Researcher: The target is the transcriptional regulator LsrR from Bacillota, possibly a single domain of it: MESLYDTNDARQAEWTKNVAGEVCTHFFDAEGKVVTPPFRDRIIAISLEDYMKIPVRIGVAGSLEKKDAIRAALKGGYVNVLITDLQTAKELL

The starting minibinder is: SDEEIIRRLQSLARDGARVILLSPELSDDELLRIGIEAAEELAESRGVALREIRTPSGVVILSDGYMVPYINDRDESIDNLRDELRRRRS

The two are predicted to dock like this:
């Protein structure tokens, strides 16, 4: 029989397996598909629908640490302007 | 060429993307500052105001029709959510 702590930790770990990144509390996987975290209803934030209605959404990428998250954000359409440098741009591809 | 790299990035983006390549190589903080400055200049030219909104994920810059979101990687995302849920419980 699992304790509450063990069960909750396992469920949190399972939902995180495919997370590549997040903007404004909206999580996505490496292909830009939405990942719904546990306890989503406790988060006060702009809805994804309202976020996506903003015409210009600017992503900034200057380090390789975030390349996977930036790539996923591009694939999912979470940003539609990218400010970056040449070296980082090559790594995003 | 730079144009080919831009084209490939635009193809990678679901709906296309405007790509701005800066040289020399800059840190995320420097690029964010440049993005904010660009948003400020555009807002000033249109006579509109920018608003800064502090969120659990970072500072978001808003203008009429513009947003510069903070993009969190996997570990940042999970840590931020865990911290936010902990605050809500206390």
């Amino acid at each position: 029989m699992e304790s509450l702590y063990d069960t909750n930790d396992a469920r949190q770990a399972e939902w995180t397996k495919n997370v590549a990144g997040e903007v404004c509390t909206h999580f996505f996987d490496a292909e830009g598909k939405v990942v719904t975290p546990p306890f989503r209803d406790r988060i006060i934030a702009i809805s994804l629908e309202d976020y996506m209605k903003i015409p210009v959404r600017i992503g900034v990428a200057g380090s390789l640490e975030k390349k996977d998250a930036i790539r996923a954000a591009l694939k999912g359409g979470y940003v539609n302007v990218l400010i970056t440098d040449l070296q980082t741009a090559k790594e995003l591809l | 060429s730079d144009e080919e790299i831009i084209r490939r990035l635009q193809s990678l983006a679901r709906d296309g993307a405007r790509v701005i390549l800066l040289s020399p190589e800059l840190s995320d903080d420097e690029l964010l500052r440049i993005g904010i400055e660009a948003a400020e200049e555009l807002a000033e030219s249109r006579g509109v105001a920018l608003r800064e909104i502090r969120t659990p994920s970072g500072v978001v810059i808003l203008s009429d029709g513009y947003m510069v979101p903070y993009i969190n990687d996997r570990d940042e995302s999970i840590d931020n959510l865990r911290d936010e849920l902990r605050r809500r419980r206390s």

Modeller: All structures and outcomes here are computed predictions, not laboratory measurements.

Researcher: What happens with M67Q?

Modeller: It is predicted to be harmful. Binder Met67 lies against target Cys24, Tyr51 and Ile54, and its backbone pairs with Val56 and Ile58. With glutamine, the complex cannot be placed reliably. A polar amide probably suits this greasy patch poorly.

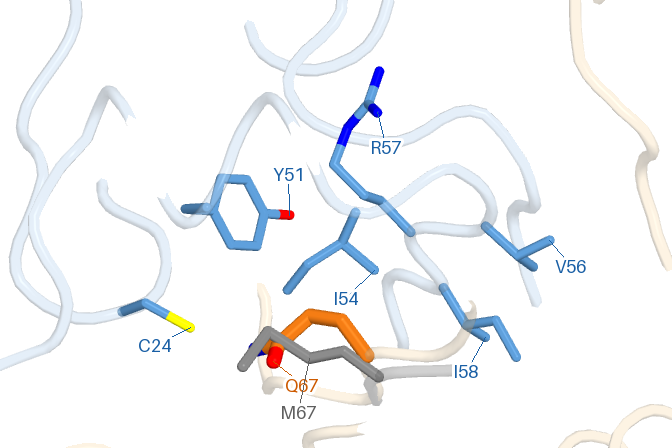
M67Q near target Cys24, Tyr51 and Ile54, with the old side chain gray, the new one orange and target residues blue. Here and below, any dashes link polar atoms that lie close in one sampled model; a bond that most other predictions lack is treated as absent in the text.

Researcher: What about D2E/L32F?

Modeller: This candidate is superior by the score and becomes the parent sequence. In the binder's second helix, phenylalanine keeps leucine's contact with target Val60, perhaps covering it more fully. Position 2 only grazes target Leu86 either way, while binder Ile5 gains target Ala89. Neither replacement can be credited alone.

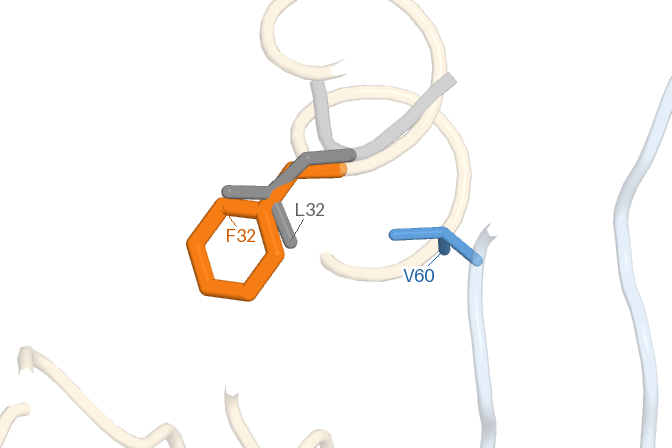
L32F beside target Val60.

Researcher: And L12A/I20M?

Modeller: The predicted effect is negative. Binder Leu12, in the first helix, rests against target Lys75, which alanine hardly reaches. Met20 preserves the strand's backbone bonds to target Leu82 and Thr84 and its contact with Ile83. Lost packing at 12 is a plausible cause, though unproven.

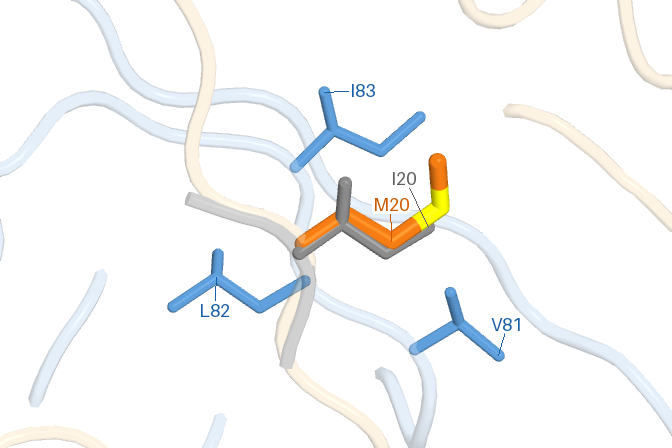
I20M with target Val81, Leu82 and Ile83.

Researcher: How does L9V/R82V fare?

Modeller: It is predicted to be harmless but no better, so the parent sequence stays. The shorter Val9 keeps target Ala89 and Leu93 but gives up Leu92, which binder Leu12 picks up. In the third helix, position 82 shifts from target Leu4 to Tyr5 and Asp6. These exchanges may balance out.

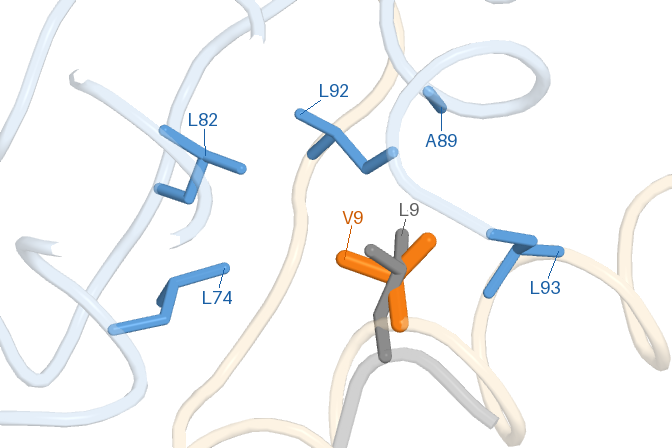
L9V among target Leu82, Ala89, Leu92 and Leu93.

Researcher: What does F32I do?

Modeller: It is inferior by the score. Isoleucine still meets target Val60, so the contacts explain little, although binder Arg88 loses a hydrogen bond to the backbone of target Arg42. A flat ring may fit here better than a branched chain.

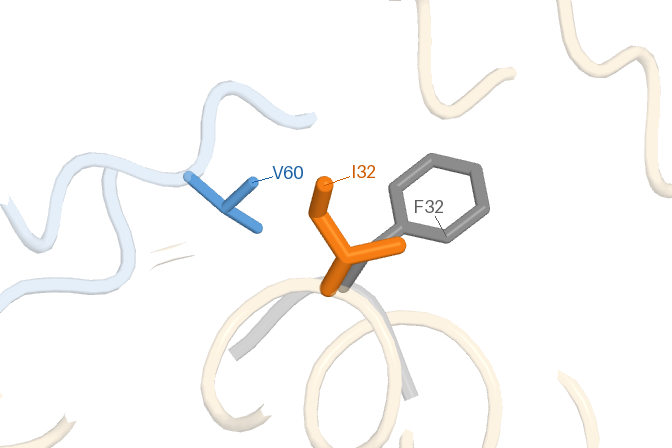
F32I beside target Val60.

Researcher: And A13Q/D28E?

Modeller: The pair is predicted to be harmful. In the loop after the first helix, Gln13 adds hydrogen bonds to the backbone of target Leu74 and Val79, but binder Arg14 loses its own to Leu74 and Gly76. Glu28 trades aspartate's hydrogen bonds with target Gly62 and Ser63 for a salt bridge to Lys66. The new bonds apparently fail to repay those displaced.

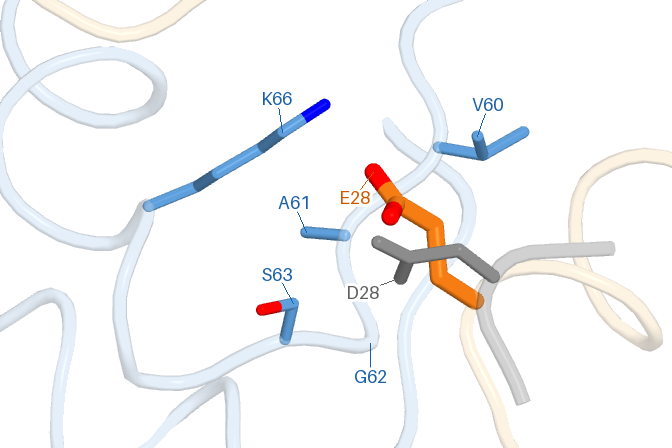
D28E near target Gly62, Ser63 and Lys66.

Researcher: What comes of G65A/S77G?

Modeller: The predicted effect is positive, and both replacements join the parent sequence. Binder Ala65 keeps the backbone bond to target Val56 and may stiffen its loop. Gly77, in the third helix, gives up serine's hydrogen bond to target Glu22 and most contact with Phe27. Binder Leu9 and Asp75 gain target Leu82 and Arg11, respectively, but the contacts do not clearly explain the improvement.

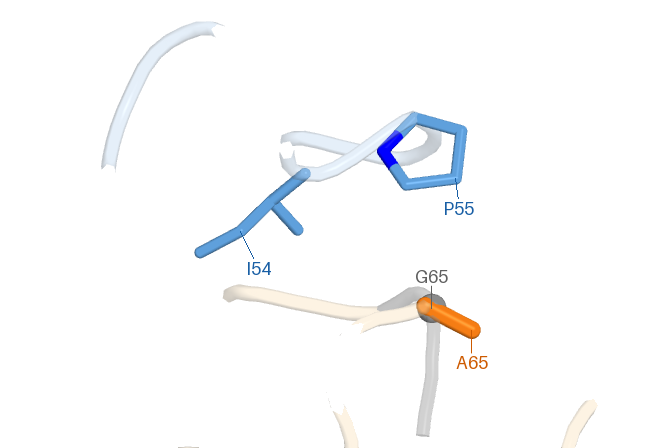
G65A near target Ile54 and Pro55.

Researcher: How about A13F/G35L?

Modeller: That candidate is inferior by the score. Binder Leu35 reaches from the second helix to target Val60 and Ile83, while Phe13 touches Leu74 as alanine does. However, binder Arg14 again loses its backbone bond to Leu74, and Leu9 and Leu12 lose contacts. Bulk at either replaced position could be shifting the fit.

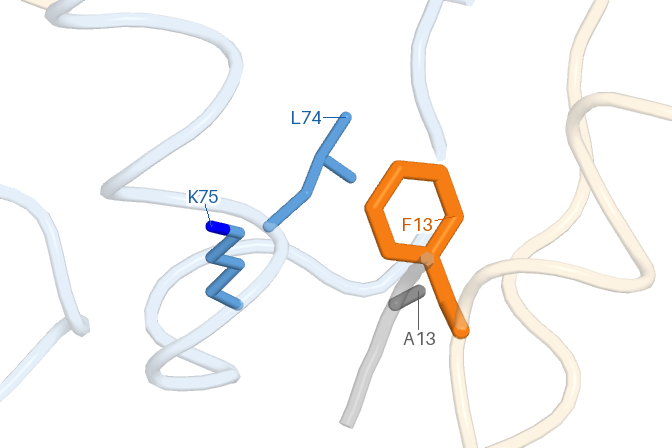
A13F beside target Leu74 and Lys75.

Researcher: And P69A?

Modeller: It is predicted to be helpful and is carried forward. Binder Pro69, in the fourth strand, leans on target Tyr51. Alanine gives that up but forms backbone hydrogen bonds with target Ile58 and Val60. Proline has no backbone NH to donate, so removing it probably lets the strand pairing extend. Binder Asp28 also gains a salt bridge to target Lys66.

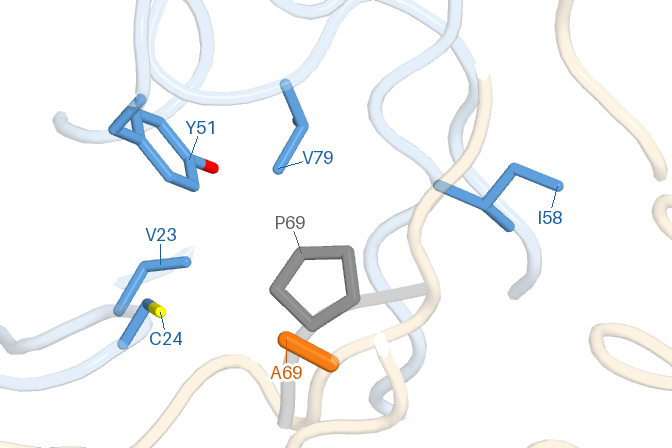
P69A with target Val23, Tyr51 and Ile58.

Researcher: What is the effect of G77W?

Modeller: It is level by the score and is not kept. Where glycine makes little contact, tryptophan spreads over target Trp15, Thr16, Val19, Glu22 and Phe27. Nearby binder Ile71, Asn72 and Arg74 each lose some packing, which may cancel the gain.

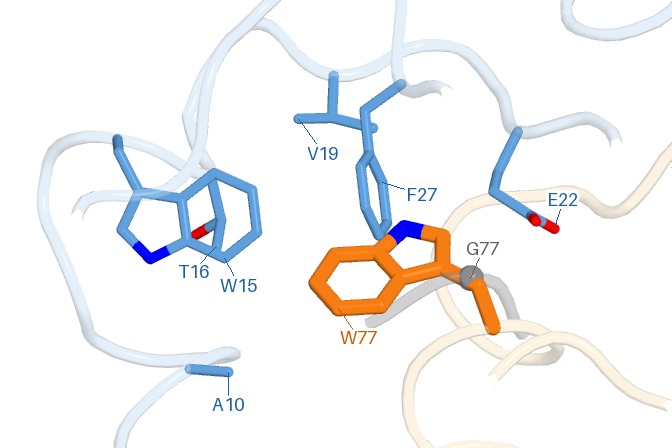
G77W among target Trp15, Thr16, Val19, Glu22 and Phe27.

Researcher: What about A13H/F32M/A65S/R88F?

Modeller: Together their predicted effect is negative. His13 moves from target Leu74 to Gly77 and Asn80, and binder Arg14 loses its bonds to Leu74 and Gly76. Phe88 retains target Ile43 and Ile44 but cannot make arginine's side-chain hydrogen bond to the Arg42 backbone. Met32 and Ser65 keep their predecessors' contacts. Blame cannot be assigned, though the disturbed loop recurs with large residues at 13.

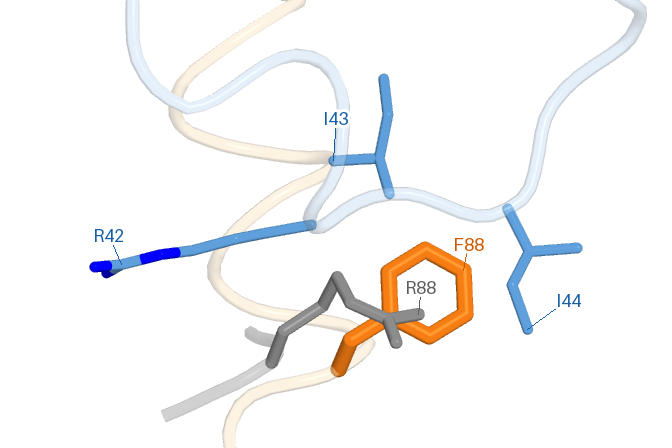
R88F beside target Arg42, Ile43 and Ile44.

Researcher: And V19L?

Modeller: The predicted effect is neutral, leaving the parent sequence unchanged. Either side chain, on the binder's first strand, only brushes target Leu82, so the extra carbon seems to find little use. Binder Leu21 loses target Leu86 without evident cost.

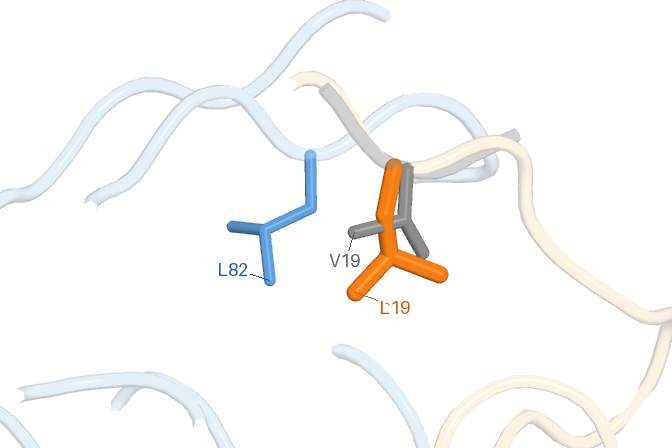
V19L near target Leu82.

Researcher: How does D28H do?

Modeller: It is predicted to be harmful. Binder Asp28, in the second helix, touches target Ala61, hydrogen-bonds to the Gly62 backbone and forms the salt bridge with Lys66. Histidine merely rests against Lys66. A short, negatively charged side chain seems best suited to this loop and its neighbouring lysine.

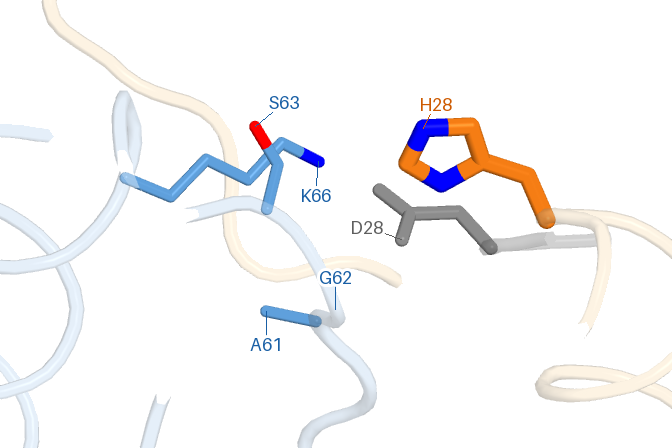
D28H with target Ala61, Gly62, Ser63 and Lys66.

Researcher: What follows from I78L/L85R?

Modeller: The score is about unchanged, and neither is adopted here. Along the binder's third helix, Leu78 keeps target Trp15 and Thr16 while swapping Ala10 and Arg11 for Phe27. Arg85 abandons leucine's contacts with target Tyr5, Phe39 and Arg42. Binder Leu81 picks up Phe39, which may compensate.

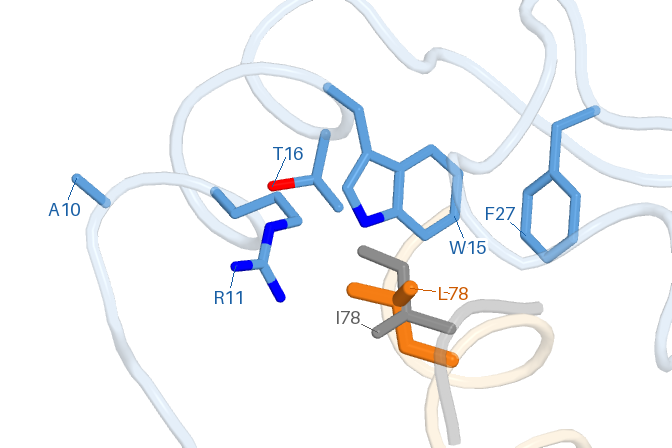
I78L among target Ala10, Arg11, Trp15, Thr16 and Phe27.

Researcher: And D64P/R82E?

Modeller: These are predicted to be harmless, with no gain to carry forward. Binder loop position 64 stays at the fringe of target Ile54 and Pro55. Glu82 loses arginine's contact with target Tyr5 and hydrogen bond to Thr7, suggesting that those interactions matter little.

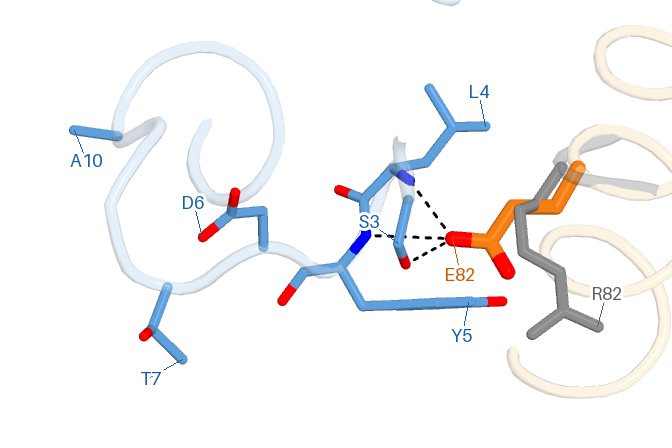
R82E near target Tyr5, Asp6 and Thr7.

Researcher: What happens with L12I/F32Y?

Modeller: The candidate is inferior by the score. Binder Leu12 lies along target Arg71 and Lys75, whereas isoleucine only skims them. Tyr32 still meets target Val60 but brings a hydroxyl to a nonpolar contact. Either the altered shape or the added polarity could be responsible.

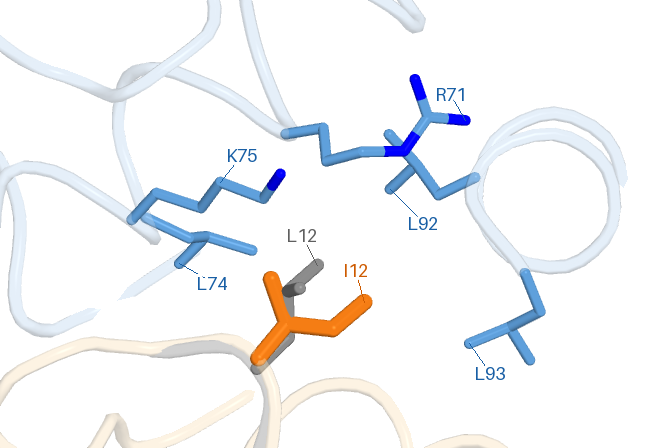
L12I near target Arg71, Leu74 and Lys75.

Researcher: And L12W/L31N/V68M/D73Q?

Modeller: The predicted effect is strongly negative. Binder Leu31 sits against target Val60, Ala61 and Ile83, and the polar asparagine loses nearly all of that. Trp12 adds target Leu74 and Leu92, Met68 adds Val60 to its Ile58 contact, and position 73 remains peripheral. Losing the hydrophobic Leu31 is my leading suspect, but crowding by the larger residues is also possible.

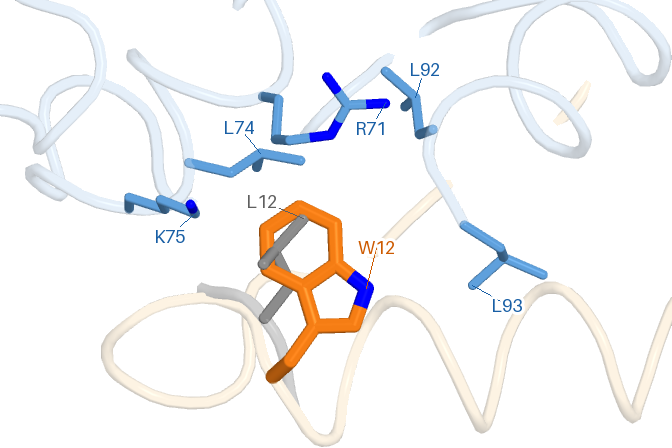
L12W among target Arg71, Leu74, Lys75 and Leu92.

Researcher: How about I5V/A13S/L85R/R88Q?

Modeller: This set is predicted to be helpful and makes the new parent sequence. Binder Val5 keeps target Ala89 and Leu93, exchanging Lys90 for Leu86. The small Ser13 stays against target Leu74 without breaking binder Arg14's bonds. Gln88 hydrogen-bonds to the backbone of target Ile44 instead of Arg42. Arg85 touches target Phe39 and Ile43 but sits near the like-charged Arg42, so removing the positive charge at 88 may help accommodate it. The individual contributions remain unresolved.

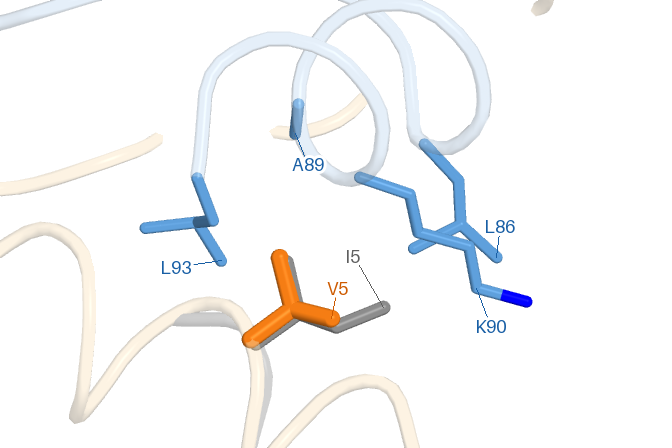
I5V with target Leu86, Ala89, Lys90 and Leu93.

Researcher: And L42R/V60Y?

Modeller: Their predicted effect is neutral, so they are left out. Binder position 42, in the second helix, has no lasting target contact either way. In the third strand, Tyr60 loses valine's faint touch on target Cys24. Both seem too peripheral to matter much.

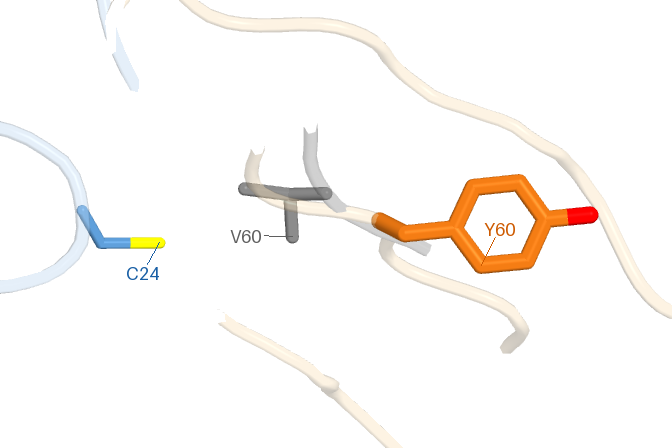
V60Y near target Cys24.

Researcher: Which design is best overall?

Modeller: The one carrying D2E/I5V/A13S/L32F/G65A/P69A/S77G/L85R/R88Q, which is far superior to the start by the score and has a confidently predicted interface: SEEEVIRRLQSLSRDGARVILLSPELSDDELFRIGIEAAEELAESRGVALREIRTPSGVVILSDAYMVAYINDRDEGIDNLRDERRRQRS

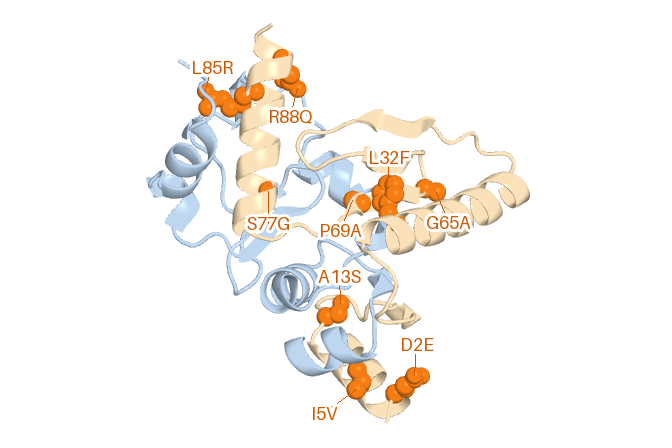
The final complex, with the target pale blue, the binder pale orange and side chains that differ from the start as orange spheres.

Researcher: What does this target want from a binder?

Modeller: The predictions favor backbone pairing at two sites: binder residues 18 to 22 along target Asn80 to Thr84, and 65 to 71 along target Val56 to Val60, with alanine rather than proline at 69. Around these they favor hydrophobic side chains: binder Met67 against target Cys24, Tyr51 and Ile54, and binder Leu31 and Phe32 against target Val60. Binder Val5, Leu9 and Leu12 cover the target's helices near Lys75 and Leu93, while binder Ile71 meets target Val23 and Ile70, and binder Leu81 meets target Trp15 and Phe39.

The preferred polar features are binder Asp28 beside target Gly62 and Lys66, and a small residue at 13 that preserves binder Arg14's bonds to the target backbone. They argue against glutamine at 67, isoleucine at 32 and histidine at 28. From combined replacements, they more tentatively disfavor bulk at 13, polarity at 31 and replacing Leu12. Extra contact alone, as with tryptophan at 77, brings no predicted benefit.